A leucine near the start of a helix offers a greasy foothold on the surface of this bacterial hydrogenase maturation protease. More hydrophobic side chains line a neighboring helix, and charged ones mark the rim. The binder here was a 71-residue helical miniprotein. Its structures and outcomes all came from computation, and none from measurement.

Target: MIPVSVVRPTCCESILTDLLIVGVGNLLMGDDGAGLRVIERLRGEILPEGVRLEDAGLCGLGLLDIWRGHRKVWLIDAVNVAGGCPGEVRWLPAQAVPRVERFDAHGGLEAVLTLAAELGELPEELELLAIVPEQVAPGQRLSAACARAVEAAVGMVLERLA

Starting binder: MEYSKHQKKAIIRAFKKAEKGDDEEIKKVYKVLKELYEEFVEEMEDVDSEDAEEVKEYMENLIEFLEEKLQ

Structure prediction before any mutation:
Amino acid sequence: MIPVSVVRPTCCESILTDLLIVGVGNLLMGDDGAGLRVIERLRGEILPEGVRLEDAGLCGLGLLDIWRGHRKVWLIDAVNVAGGCPGEVRWLPAQAVPRVERFDAHGGLEAVLTLAAELGELPEELELLAIVPEQVAPGQRLSAACARAVEAAVGMVLERLA
Amino acid sequence: MEYSKHQKKAIIRAFKKAEKGDDEEIKKVYKVLKELYEEFVEEMEDVDSEDAEEVKEYMENLIEFLEEKLQ
């Protein structure tokens, strides 16, 4: 008698993708576009299989739909970090988001994450790559500090994917 | 951009989740949603877009639903 192998059901959410990298911000507000610039730069790189890039812009609440089904999510955003210097780039856990300051109220990343937590919609692994802005003001150009930070952030993403 | 599509889908999912919540869960969702709604309306003040108006209506419907549940 040949034993019947037990096929484990796969979790639909966990098989959709391994990692989603999402840029958030406003390209029309100077350094507030830094996260989106990192996504733009990463599209020119060769990435491991199972990595998706998304330009979420000012998606706000729509972030919950964008990241749905992804086990790991890395957000890239221009945010003030206590004691941070303009142009610094740091990996922060999702729990640190309420403790960072934001320049504007583009749907509030803190509020979106709070809602996701209340709805049980947070990804299993959620991290923030924070870029400390120098100037958030009307305009499409990055400050010199944040232009360098975008390149550093690209390097940090690629290093972590390796 | 397809921002309105993602926002509408997220609102629909929030509706479905809120239907199953107890009063404390609904209160927390309601408070955060009101904050997001106020910020959305302010950001879209100068935007004349059918997509923006649809998202606004979706958020208003969810807010009204939650207010009824809390009564």

That leucine is the target's Leu61. At the start, the binder's first helix laid Ala10 and Ile11 against it and reached the target's acidic Asp65 and Glu121. The second helix ran along the target's Ala111, Thr114 and Leu115. Each candidate was built from the best design so far and compared with it.

With E43N, predicted recognition of the target improved. Glu43, on the binder's second helix, had hydrogen-bonded to the target's His106, while the shorter, neutral Asn43 rested against Ala105. Elsewhere, binder Glu35 gained a salt bridge to the target's Arg99, and binder Met59 reached Leu61. The benefit may have come from this wider resettling. The mutation was kept.

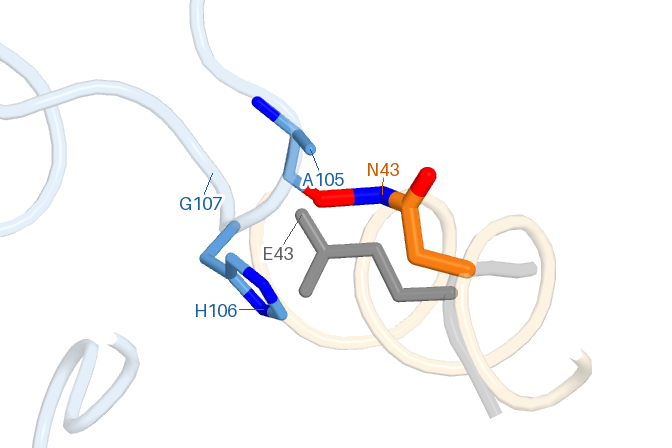
E43N beside the target's Ala105, His106 and Gly107, with the old side chain gray, the new one orange and target residues blue. Here and below, any dashes link polar atoms that lie close in one sampled model; the text goes by what most predictions agree on, which may be fewer bonds.

Next came I11V, V29Q and V32F, and predicted binding heavily favored the best design so far. The original side chains had covered the target's Leu61, Leu119 and Leu115, respectively. No reliable pose emerged, so one can only suspect that trimming one, making another polar and enlarging the third spoiled a hydrophobic fit.

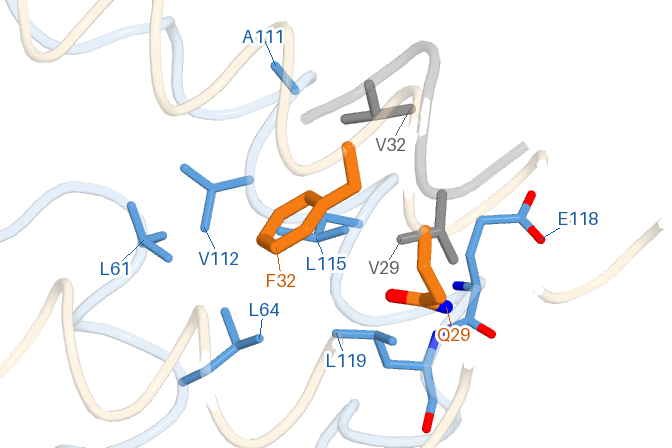
V32F and V29Q overlaid on the earlier pose, near the target's Ala111, Leu115 and Leu119.

The candidate bearing E25S and L33M outperformed the best design so far in the predictions. Neither second-helix position had held a steady contact. Now Ser25 grazed the target's Glu118, and the flexible Met33 reached Leu115. Extra hydrophobic cover could have helped, as could removing an acid near Glu118. Both mutations were carried forward.

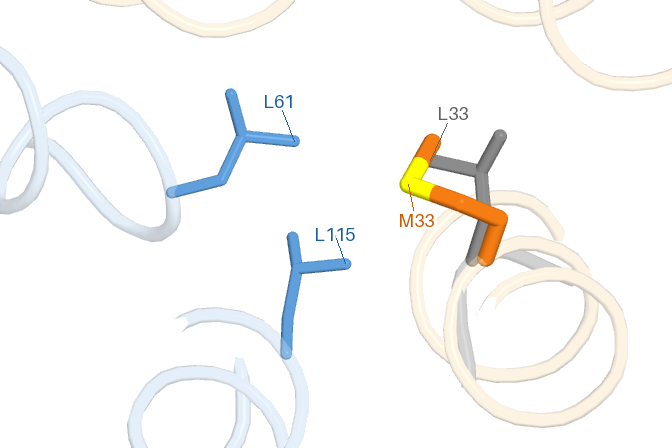
L33M with the target's Leu61 and Leu115.

The Q7D and L36R candidate was predicted to be a far weaker binder. Asp7 extended Gln7's hydrogen bonding to more of the target's backbone around Cys59, and Arg36 bonded to the backbone of Cys59 and His106. But Leu36's packing against Leu61 and Ala111 was gone. The new bonds may not have repaid the cost of pulling charges out of water.

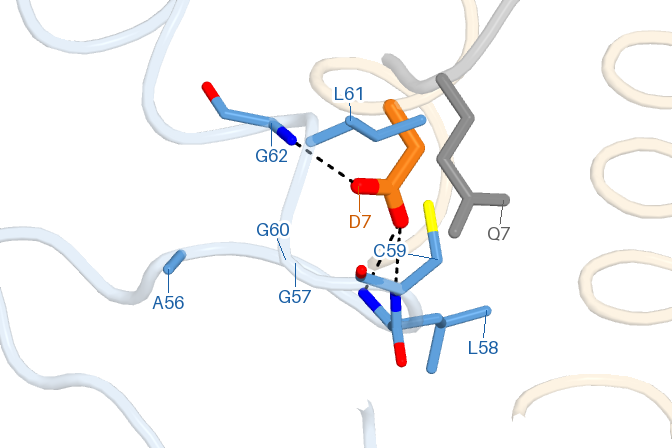
Q7D beside the target's stretch from Ala56 to Gly62.

Together, A10S, I11G and E39P rendered the binder far less potent in the model, with no dependable pose. Ala10 and Ile11 had covered the target's Leu61, and Glu39 had paired with its Arg102. Glycine and proline both tend to destabilize helices, so the binder's fold may have suffered along with its contacts.

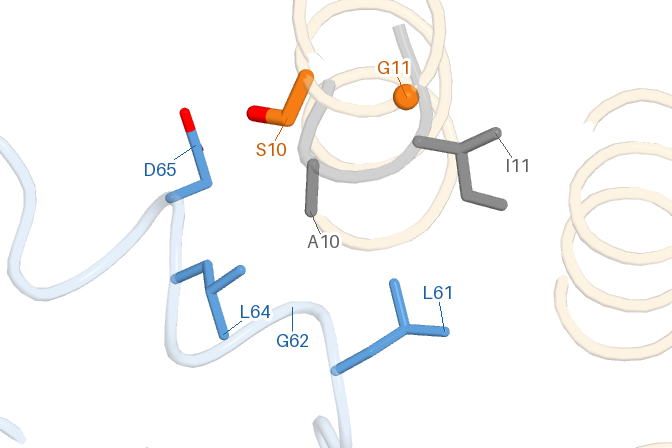
A10S and I11G overlaid on the earlier pose, by the target's Leu61, Leu64 and Asp65.

With Y3R, A10P and V32A, predicted recognition deteriorated sharply. Binder Tyr3 had lain along the target's loop from Ala56 to Cys59, Ala10 on Leu61 and Val32 on Leu115. The candidate could not be placed with confidence. Losing the aromatic ring and putting proline inside the first helix were both plausible causes.

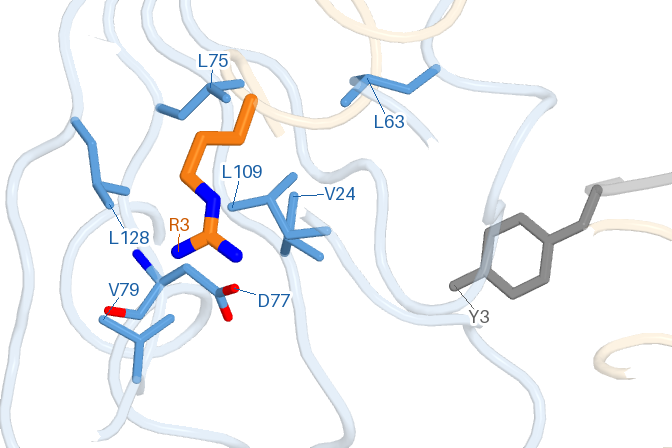
Y3R overlaid on the earlier pose, with target residues including Val24, Leu63 and Asp77.

Pairing V32A with E39Y gave the best design so far a large advantage in computed binding. Ala32 kept the same target neighbors as valine. Tyr39, however, traded glutamate's salt bridge with the target's Arg102 for a contact with Gly107, and binder Met33 left Leu115. The lost charge pair was a suspect, though the two mutations could not be separated here.

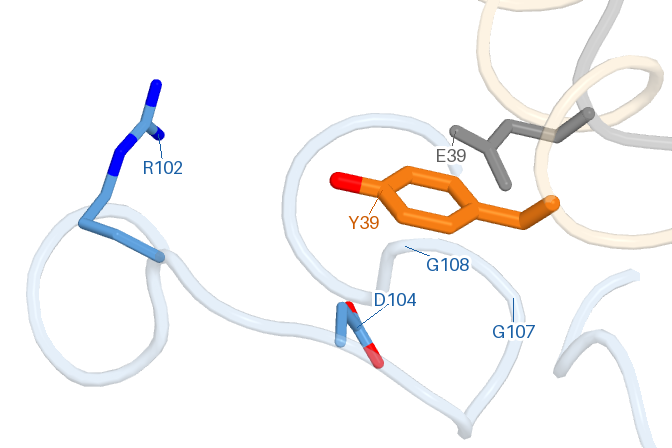
E39Y among the target's Arg102, Asp104, Gly107 and Gly108.

The binder bearing Y3V and H6F underperformed badly in the predictions. Of the target loop that Tyr3 had covered, little Val3 touched only Cys59, and the backbone hydrogen bond was lost. Phe6 occupied roughly histidine's place but could not hydrogen-bond to the target's Asp65. Both positions seemed to benefit from a ring with a polar group.

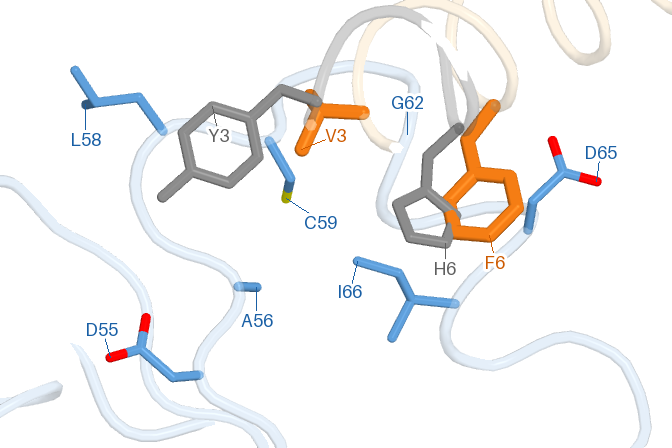
H6F and Y3V with the target's Leu58, Cys59, Asp65 and Ile66.

The Q7E and E39D candidate was a weaker binder by prediction. Glu7 made broader contact than glutamine with the target's backbone around Cys59, but brought a charge with no positive partner. The shorter Asp39 lost the salt bridge to the target's Arg102 and merely brushed Gly108. Either could have outweighed the added contacts.

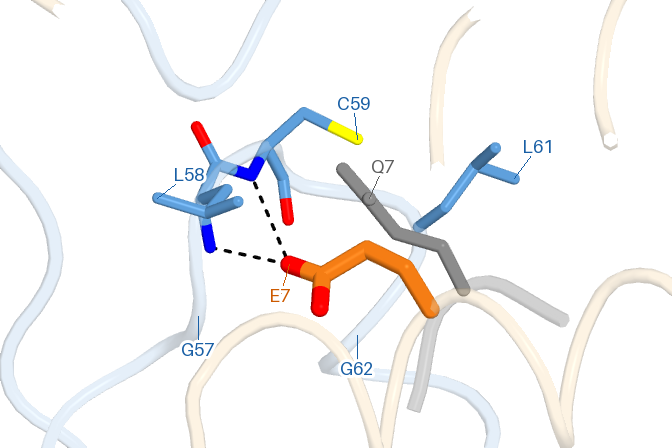
Q7E beside the target's Gly57, Leu58, Cys59, Leu61 and Gly62.

K9R, A10V and D46F made the binder more potent in the model. Arg9 formed a salt bridge with the target's Asp65, which lysine had only leaned on. Val10 extended alanine's contact with Leu61 to Leu64 and Asp65. Where Asp46 had made no lasting contact, Phe46 settled against the target's Asn26, Leu28, Met29 and Leu58, a largely hydrophobic patch suited to an aromatic ring. Any of these could have contributed, and all three were kept.

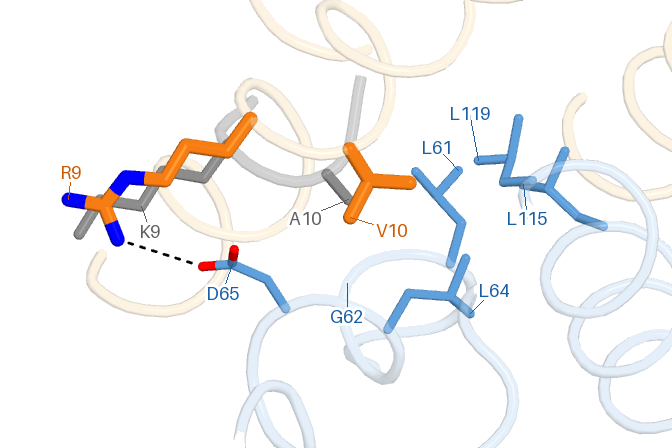
A10V and K9R with the target's Leu61, Leu64 and Asp65.

Once F15L, E35A and D48N were introduced, predicted recognition fell steeply. Binder positions 15 and 48 had no steady target contact before or after, and position 35 only skimmed the surface. A few contacts shifted elsewhere, but the interface did not explain so large a drop.

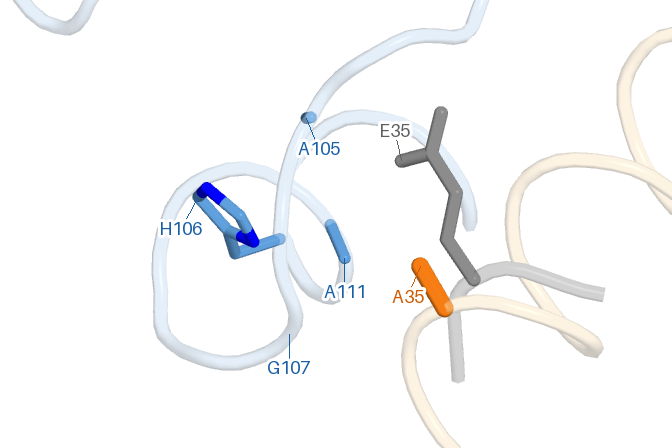
E35A near the target's Ala105, His106, Gly107 and Ala111.

For R9M, I11L and L36E, the computed advantage lay overwhelmingly with the best design so far. Leu11 still touched the target's Leu61, but Met9 gave up the salt bridge to Asp65. Glu36 kept Ala111 while losing leucine's hold on Val112 and Leu115. As with arginine earlier, a charge looked ill suited to this greasy spot.

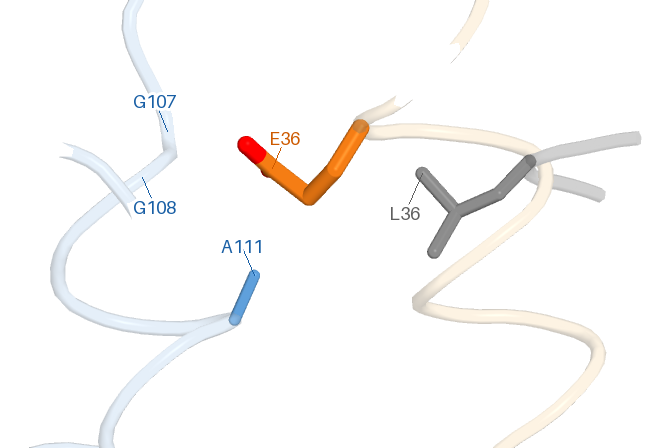
L36E by the target's Gly107, Gly108 and Ala111, with the old binder overlaid on the new pose.

The candidate carrying Q7F, V10P and N43Y fell far short in predicted binding. Pro10 and Tyr43 kept their predecessors' target partners. Phe7 gained contact with Leu61 and Gly62 but could not make glutamine's hydrogen bond to the Cys59 backbone. Proline may also have strained the first helix, since binder Tyr3 and His6 both lost contacts.

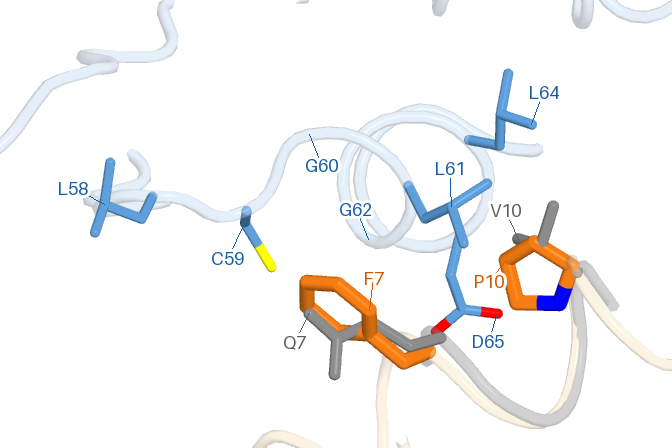
V10P and Q7F with the target's Cys59, Leu61, Leu64 and Asp65.

The R13Q candidate was predicted to be a weaker binder. Arg13 had formed salt bridges with the target's Asp65 and Glu121, despite sitting close to its positive Arg68. Gln13 removed that repulsion and hydrogen-bonded to Arg68 and Glu121. With only one mutation in play, the inference was fairly direct: the salt bridges were worth the awkward neighbor.

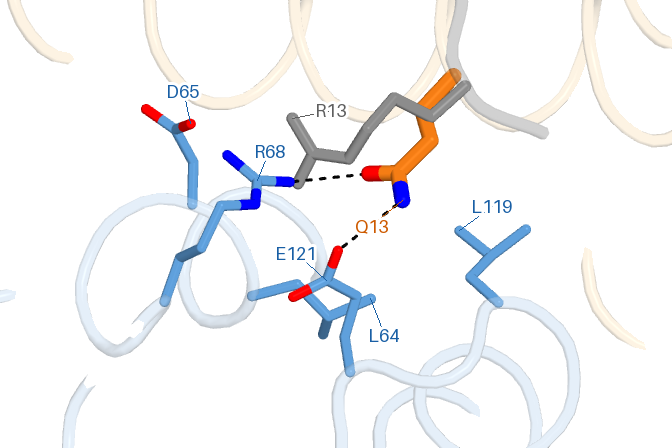
R13Q among the target's Asp65, Arg68, Leu119 and Glu121.

V32A alone left the binder about as potent as before in the model, and was not adopted. Valine had touched the target's Thr114 and Leu115. Alanine touched Ala111 and Thr114, while binder Val29 picked up Leu115, perhaps compensating. This pointed toward the accompanying mutations in the earlier V32A losses, although those candidates had a different parent.

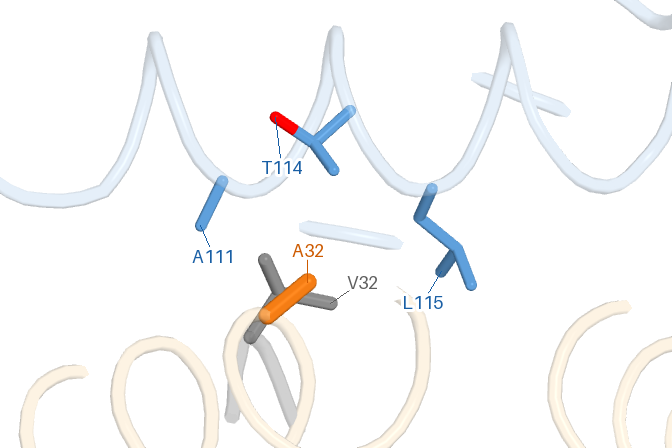
V32A with the target's Ala111, Thr114 and Leu115.

With R9F, V10E and S25R, predicted recognition collapsed and no trustworthy pose remained. Ser25 had been peripheral, but Arg9 had paired with the target's Asp65, and Val10 had covered Leu61 and Leu64. Phenylalanine could not replace that charge pair, and glutamate would probably have sat badly between leucines and an aspartate.

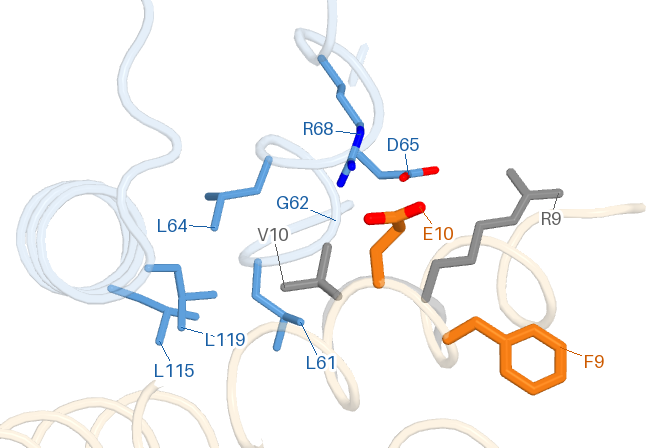
V10E and R9F overlaid on the earlier pose, near the target's Leu61, Leu64 and Asp65.

Against H6Q, E39D and F46L, the best design so far held the advantage in predicted binding. Gln6 lacked histidine's hydrogen bond to the target's Asp65, and Asp39 only grazed the region around Gly108 where glutamate had rested. Leu46 just reached Asn26, leaving the rest of phenylalanine's patch uncovered. The losses may have added up.

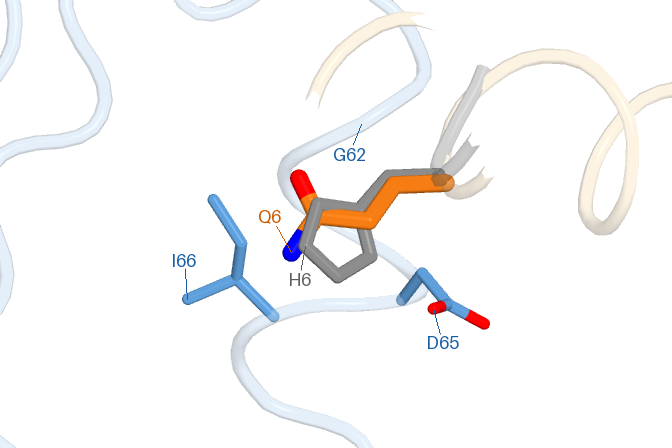
H6Q with the target's Gly62, Asp65 and Ile66.

The best design overall carried K9R, A10V, E25S, L33M, E43N and D46F. It was predicted to bind far better than the start, with a confidently modelled interface, although its Ser25 and Met33 no longer made steady target contacts.

Final binder: MEYSKHQKRVIIRAFKKAEKGDDESIKKVYKVMKELYEEFVENMEFVDSEDAEEVKEYMENLIEFLEEKLQ

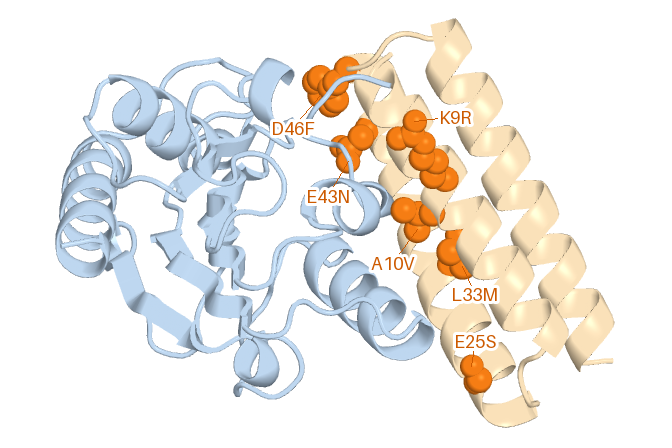
The final complex, with the target pale blue, the binder pale orange and side chains that differ from the start shown as orange spheres.

The predictions favored a hydrophobic center: binder Val10 and Ile11 over the target's Leu61, and Leu36 against Ala111, Val112 and Leu115. Position 32 accepted valine or alanine. They also favored aromatic rings on the target's loops, with Tyr3 by Ala56 and Cys59, and Phe46 on Leu28, Met29 and Leu58.

Around that center, the favored binder residues were His6 and Arg9 facing the target's Asp65, Arg13 bridging Asp65 and Glu121, neutral Gln7 bonding to the Cys59 backbone, and asparagine rather than glutamate at 43. Most mutations came in groups, so the evidence is firmest for positions 13, 32 and 43, which were tested alone. The predictions argued against charges at binder positions 7, 10 and 36, proline or glycine within the contacting helices, and new hydrogen bonds bought at the cost of hydrophobic packing or salt bridges.